Minibinder mutants against a Shewanella bacterial sensory transduction regulator

Target sequence: MSFSDQDAFLAEVLNNKVDKEDIPEKVSTELIENITTRELVNLLNDFSFCNAQIDLDDGDSIFSVSVEAARLLFFSNNSWSAHCGVDFFGVMVTIPLGFDTDFISKFNQNTKIGRLYTINQSCEATIYRVDVHLTGGVSKRHIYYMIKTFIDCFKQLYAGLLAKEGVYEQ

Starting binder sequence: DDADEIIEAFRRLKEALRERIRAIRRRIREAEEDGDDEERERLRELLRRLIRALFRMLSSLLERLIARLAKRQ

This is the structural model for those sequences.
């Protein structure tokens, strides 16, 4: 990706807007400090994510949602299940073709949500990740909006990657 | 350990698919030089499919890696 092309791609991704009117009015505004995987899956299922499919793995503190060709991973550092909630979880997705360090630095300096970083020094793949902390109280509506904004930003990164690799629209 | 094996599998798979992507991009440039719009678009669709396959395959390996790291807490 040339320097000029990278700057144009960054501008498009960073100017992504989320239509807040798509968020249902009935999503609770009650503050919570803890959320189970069942509650989070129910929250995500109440809203249309593009072709989202939710896979629960009861043996681990991880589940996934499919968006485009990728899987978004939801995880926590503590025991997390349908009946055991957490006060923190992360959402991440792998971008296997990656971005160079200059792009990652510029994105991280300007992004409103999430961070890009490279896993392992020998890998070229980039992780896009956001952390959600519930300590102090957040609403389920806030959590939904954070996740929707993160997913919308990821879709722009994915479209930009396809454009970079020569899979342009006509 | 198992995490290291997953990282190595991730690296090998990524490199193999990236080499195929490079080859397709060369063929796209050749089709452009020849003015063969049909072949260019066919190759772009193939490239799109390979990038999608790369996302699916590597995401599965990363899920296994994260599961291993989560068990260390």
């Amino acid at each position: 990706m040339s320097f000029s092309d990278q700057d144009a791609f960054l501008a498009e991704v960073l100017n992504n807007k989320v239509d807040k009117e798509d968020i249902p009015e009935k999503v609770s505004t009650e503050l919570i400090e803890n959320i189970t995987t069942r509650e989070l899956v129910n929250l995500l299922n109440d809203f249309s994510f593009c072709n989202a499919q939710i896979d629960l793995d009861d043996g681990d503190s991880i589940f996934s949602v499919s968006v485009e060709a990728a899987r978004l991973l939801f995880f926590s550092n503590n025991s997390w299940s349908a009946h055991c909630g957490v006060d923190f979880f992360g959402v991440m997705v792998t971008i296997p073709l990656g971005f160079d360090t200059d792009f990652i630095s510029k994105f991280n300096q300007n992004t409103k949500i999430g961070r890009l970083y490279t896993i392992n020094q020998s890998c070229e793949a980039t992780i896009y990740r956001v952390d959600v902390h519930l300590t102090g109280g957040v609403s389920k509506r806030h959590i939904y909006y954070m996740i929707k904004t993160f997913i919308d930003c990821f879709k722009q990164l994915y479209a930009g990657l396809l454009a970079k690799e020569g899979v342009y629209e006509q | 350990d198992d995490a290291d094996e997953i990282i190595e599998a991730f690296r090998r798979l990524k490199e193999a698919l990236r080499e195929r992507i490079r080859a397709i991009r060369r063929r796209i440039r050749e089709a452009e030089e020849d003015g063969d719009d049909e072949e260019r678009e066919r190759l772009r669709e193939l490239l799109r499919r390979l990038i999608r396959a790369l996302f699916r395959m590597l995401s599965s390996l990363l899920e296994r890696l994260i599961a291993r790291l989560a068990k260390r807490q």

All structures and binding effects on this page are computed, and none has been measured.

Mutant 1. Following L47F, in helix 2 of the binder, the complex shows impaired predicted binding relative to the starting design, which serves as the reference. The mutation replaces a branched aliphatic side chain with a larger, rigid ring. Neither design settles into a reliable position on the target, so there are no contacts to explain the drop. The reference stays.

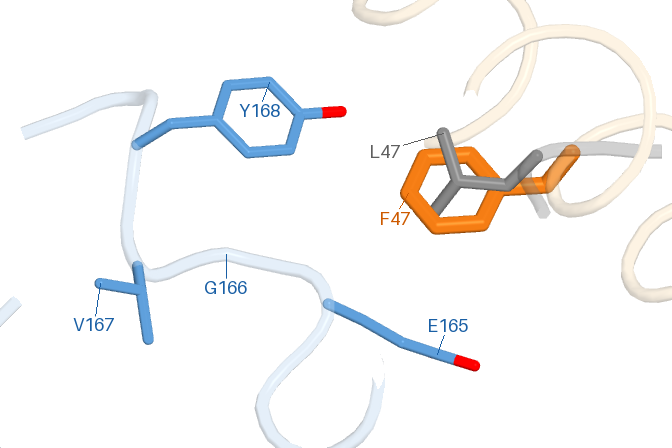
Binder mutation L47F near target E165, G166, V167 and Y168, with the old side chain in gray, the new one in orange and target residues in blue. The close-ups each come from a single predicted structure, whose polar contacts are dashed; the text goes by what most predictions agree on, which may be fewer bonds.

Mutant 2. With F55M, in binder helix 2, predicted binding stays about where it was. Methionine keeps the position hydrophobic while trading a flat ring for a flexible chain. The placement on the target remains uncertain, so this says little about which shape suits the site. The mutation is not kept.

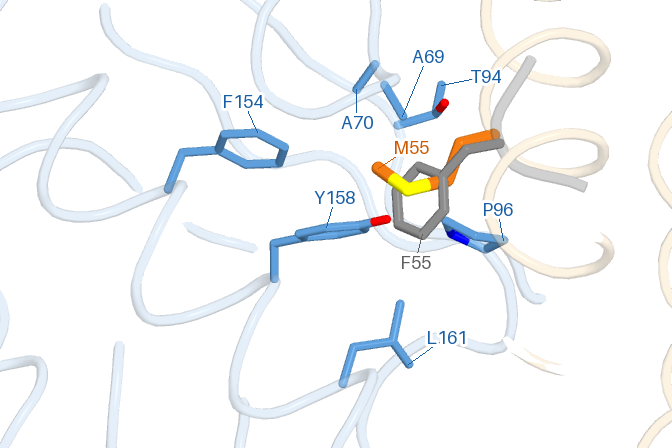
F55M with target A69, P96, F154, Y158 and L161.

Mutant 3. For K14A, in binder helix 1, predicted affinity is essentially flat. Alanine removes a positive charge and most of the side chain. With no dependable docking before or after, it is unclear whether the lysine has a partner to lose. The reference keeps K14.

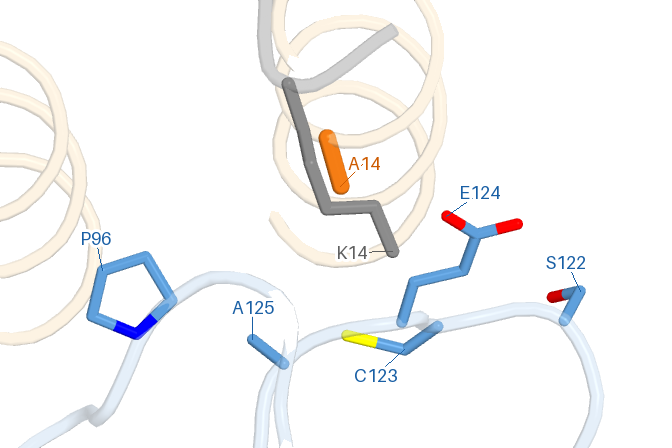
K14A with target P96, S122, C123 and E124.

Mutant 4. Following K71E, the modelled complex shows much the same binding. The mutation reverses a charge near the C-terminal end of binder helix 2, and the binder still has no well-defined place on the target. It is not carried forward.

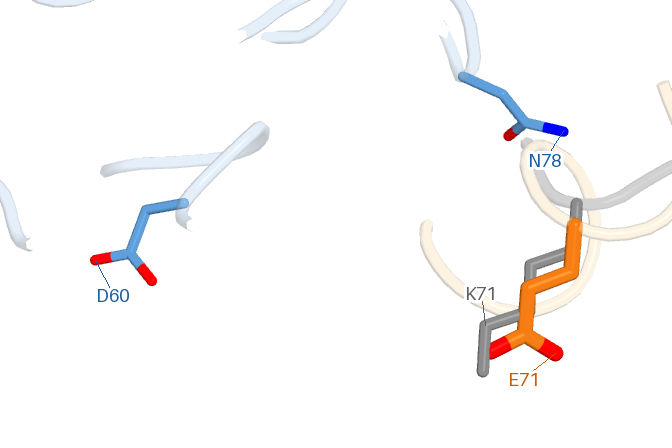
K71E with target D60 and N78.

Mutant 5. When K14R and R25E in binder helix 1 are combined with R44K in helix 2, predicted binding goes down. Two mutations exchange one basic residue for another, while R25E reverses a charge and is chemically the most drastic. The docking is unresolved and the three arrive together, so none can be singled out. All are dropped.

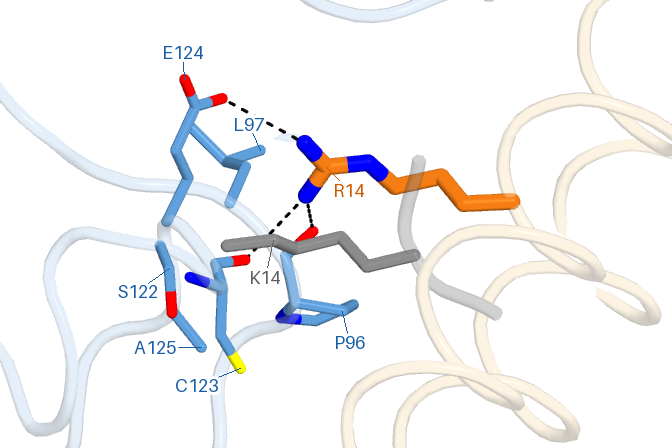
K14R, one of the three mutations, with target P96, L97, C123 and E124.

Mutant 6. For I66L, late in binder helix 2, computed affinity is about level. The swap moves a branch point without altering size or hydrophobic character, and the binder's placement is as uncertain as before. The starting design remains the reference.

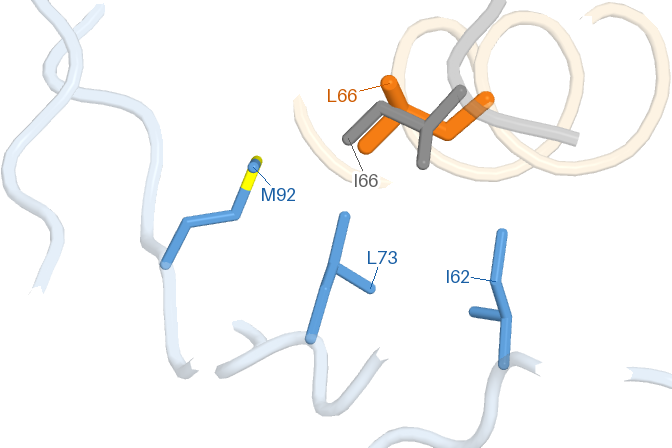
I66L with target I62, L73 and M92.

Mutant 7. Following R52A, in binder helix 2, the complex shows improved predicted binding. The binder now takes up a defined position, in which A52 just grazes target A69 and Y158. Such light contact is unlikely to supply much by itself. More plausibly, the long, charged arginine obstructs this largely hydrophobic patch, and a methyl group lets the helix settle against it. This mutant becomes the reference.

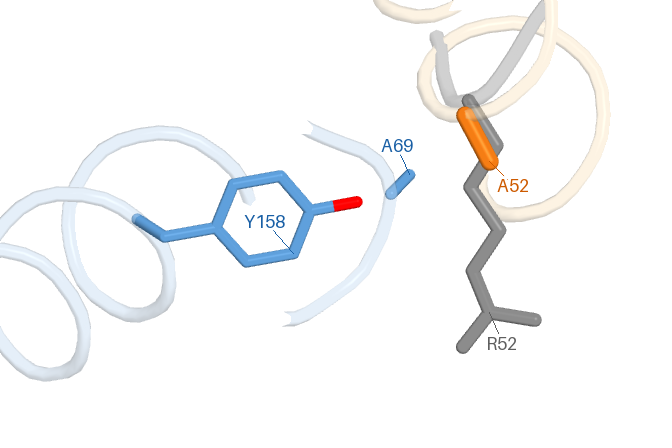
R52A with target A69 and Y158.

Mutant 8. With R48W, in binder helix 2, predicted binding falls sharply. In the reference, R48 lies against target V167 and Y168 and hydrogen-bonds to Y168. With tryptophan, the binder no longer docks convincingly. Arginine offers a flexible stem for packing and a polar tip for bonding, and a bulky, rigid indole probably cannot do both on this target loop. R48 stays.

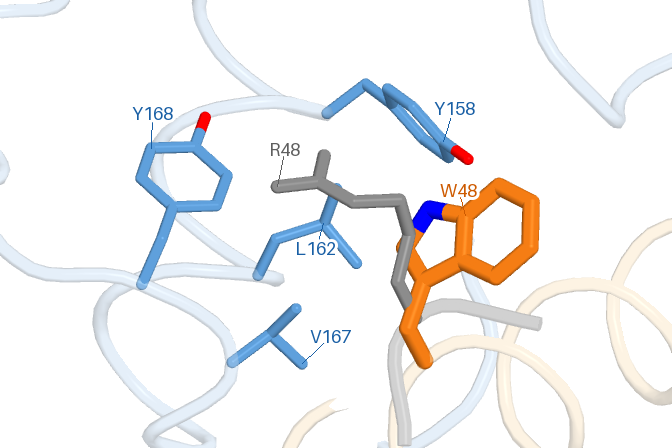
R48W with target Y158, L162, V167 and Y168.

Mutant 9. For R25Y, in binder helix 1, predicted affinity is far lower. R25 forms a salt bridge with target E165, whereas the tyrosine mutant has no reliable placement. The ring may be too large or too stiff to present a hydrogen-bond donor to that glutamate, although no trustworthy structure confirms this. The reference is unchanged.

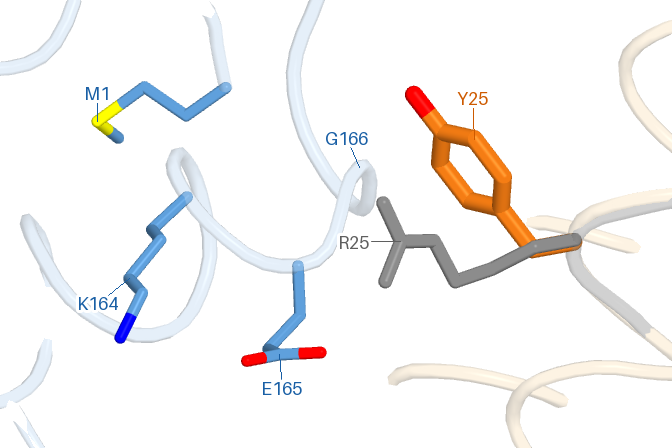
R25Y laid onto the earlier design's pose, with target K164, E165 and G166.

Mutant 10. Following F10Y, in binder helix 1, the modelled complex shows improved binding. F10 rests against target P96 and C123. Y10 keeps the packing on C123 and adds a hydrogen bond to its backbone, though the P96 contact is not seen in this model. The gain likely comes from the hydroxyl, which gives an exposed backbone group a partner while the ring continues to pack. The new reference carries R52A and F10Y.

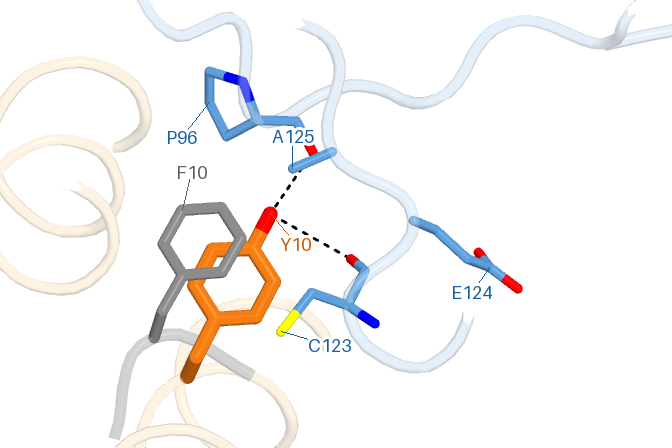
F10Y with target P96, C123, E124 and A125.

Mutant 11. With I7V and R25K in binder helix 1 and L47F in helix 2, predicted binding goes down steeply. In the reference, I7 brushes target S122 and C123, R25 makes both a salt bridge and a backbone hydrogen bond with target E165, and L47 sits against target G166 and V167. The mutant loses its defined position altogether. L47F is a suspect because it also fares worse alone in mutant 1, and a ring may crowd that loop. The shorter valine and lysine could contribute too, and none of the three is kept.

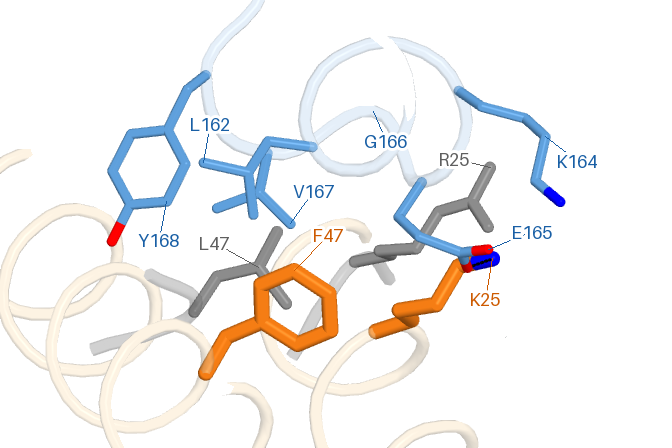
L47F and R25K with target L162, E165, G166 and V167.

Mutant 12. For R44Q, in binder helix 2, computed affinity is down. R44 packs against target V167 and E169 and forms a salt bridge with E169. The shorter, neutral glutamine retains only the V167 contact. One turn along the helix, binder R48 also loses its hydrogen bond and packing with target Y168. The long basic side chain thus appears to hold the target's C-terminal tail where both arginines can reach it. The reference keeps R44.

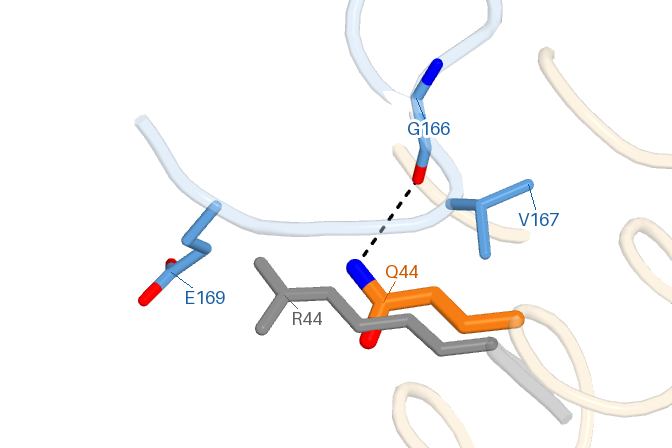
R44Q with target G166, V167 and E169.

Mutant 13. Following R11K, in binder helix 1, the complex shows roughly unchanged predicted binding. R11 packs on target S122 and hydrogen-bonds to both its side chain and its backbone. Lysine keeps all of this except the backbone bond, and elsewhere binder R48 stops packing on target Y168. These losses seem to cost little, suggesting that either long donor can serve S122. The mutation is not adopted.

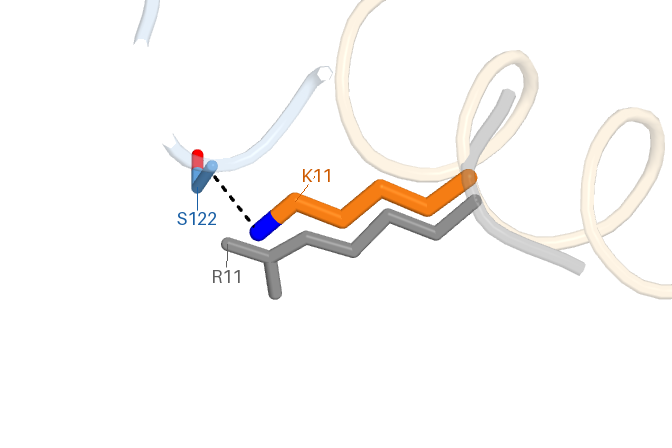
R11K with target S122.

Mutant 14. When R25Q and E32K in binder helix 1 are combined with L69A in helix 2, predicted binding goes up by a large margin. Q25 keeps the arginine's hydrogen bond to the backbone of target E165 and replaces the salt bridge with a hydrogen bond to its side chain. Binder positions 32 and 69 make no lasting contact with the target before or after, and binder K14 loses a hydrogen bond to the backbone of target C123.

Position 25 evidently does not need a charge, which suggests that the trouble with tyrosine in mutant 9 is one of fit. A compact amide may suit E165 better than arginine does. However, the contacts alone do not account for so large a gain, and E32K or L69A could act through overall charge or helix stability. The credit belongs to the set, and all three enter the reference.

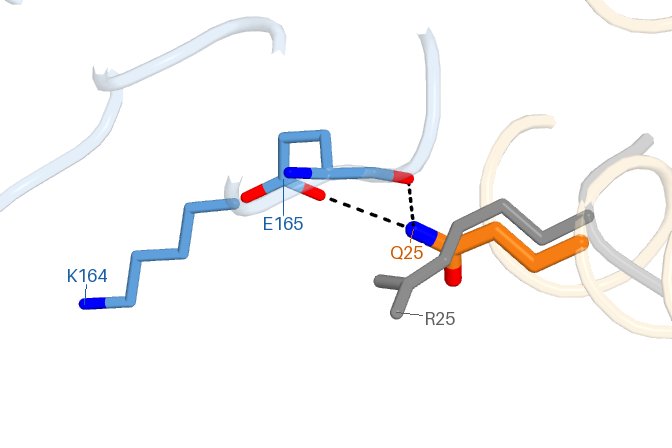
R25Q, one of the three mutations, with target K164 and E165.

Mutant 15. For I21R, in binder helix 1, predicted affinity is lower. I21 only skims target E165, while arginine forms a salt bridge with it, and binder K14 regains its bond to the backbone of target C123. At the same time, binder Y10 and L54, which both pack on target P96 in the current reference, lose that contact. The new ion pair may shift the binder at the expense of hydrophobic packing, while adding little at a glutamate that Q25 already engages. I21 stays.

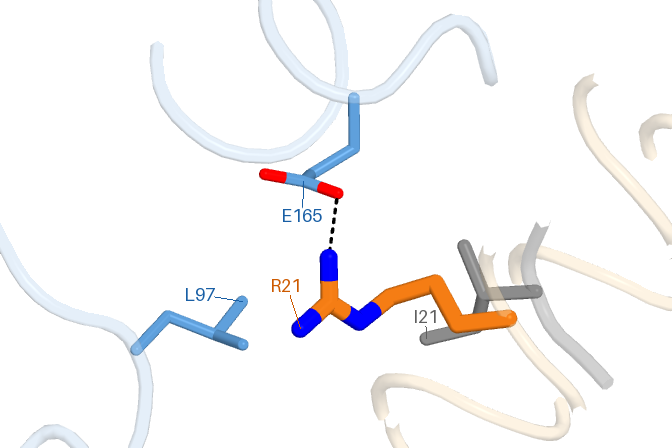
I21R with target L97 and E165.

Mutant 16. Following R56Q, in binder helix 2, the modelled complex shows about the same binding. Both side chains lie against target A69, so that contact probably needs only their aliphatic stems. Binder K14 again picks up the target C123 backbone, and binder Y10 again leaves target P96. Since that exchange is roughly neutral here, the lost L54 packing or the arginine itself is the likelier cause of the drop in mutant 15. The reference is unchanged.

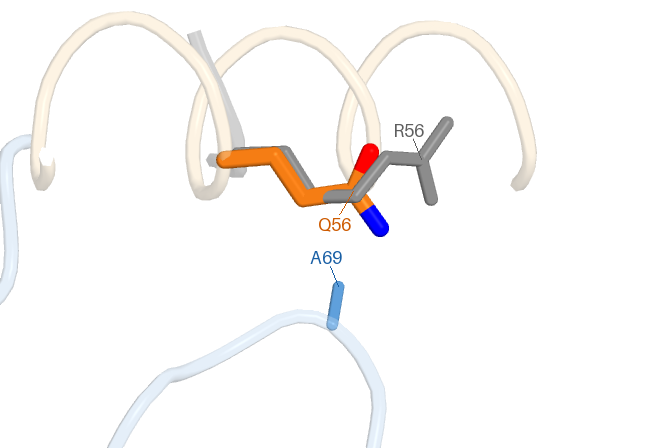
R56Q with target A69.

The best design overall is mutant 14, which differs from the start by F10Y, R25Q, E32K, R52A and L69A. Its predicted binding is far better than that of the starting design, and its interface is modelled with confidence.

Final binder sequence: DDADEIIEAYRRLKEALRERIRAIQRRIREAKEDGDDEERERLRELLRRLIAALFRMLSSLLERLIARAAKRQ

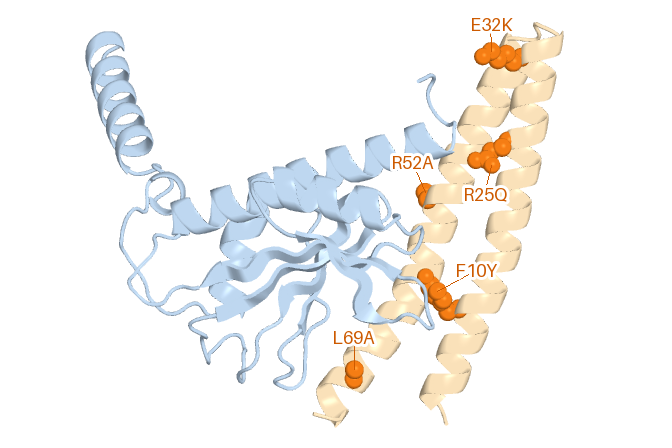
The whole final complex, with the target in pale blue, the binder in pale orange and the side chains that differ from the start as orange spheres.

The predictions favor a binder that lays helix 2 along a hydrophobic surface of this target. Binder F55 is at the center, touching target A69, A70, I95, P96, F154, Y158 and L161. Binder L54, L58 and L62 gather around target P96, binder I51 meets target L162 and E165, and binder I66 covers target M92. Alongside, binder S59 hydrogen-bonds to target T94, and binder E63 pairs with target R71. These roles come from the final model: positions 55 and 66 are varied only before the binder docks reliably, and the others are untested. Next to this core, position 52 does better with a small side chain than with arginine.

At the target's C-terminal tail, the predictions favor long basic side chains, with binder R40 and R44 pairing with target E169 and binder R48 bonding to target Y168. Leucine suits binder position 47, against target G166 and V167. Target E165 is best served by a flexible hydrogen-bond donor at binder position 25, with glutamine in the best design.

On helix 1, the models favor tyrosine at position 10 to combine packing with a bond to the target C123 backbone. Binder I7 packs on target S122 and C123, binder K14 reaches the backbone of target P96 and E124, and either arginine or lysine at position 11 serves target S122.

The predictions disfavor aromatic rings at binder positions 25, 47 and 48, a shorter neutral residue at 44, and arginine at 21, where an added salt bridge comes with poorer packing on target P96.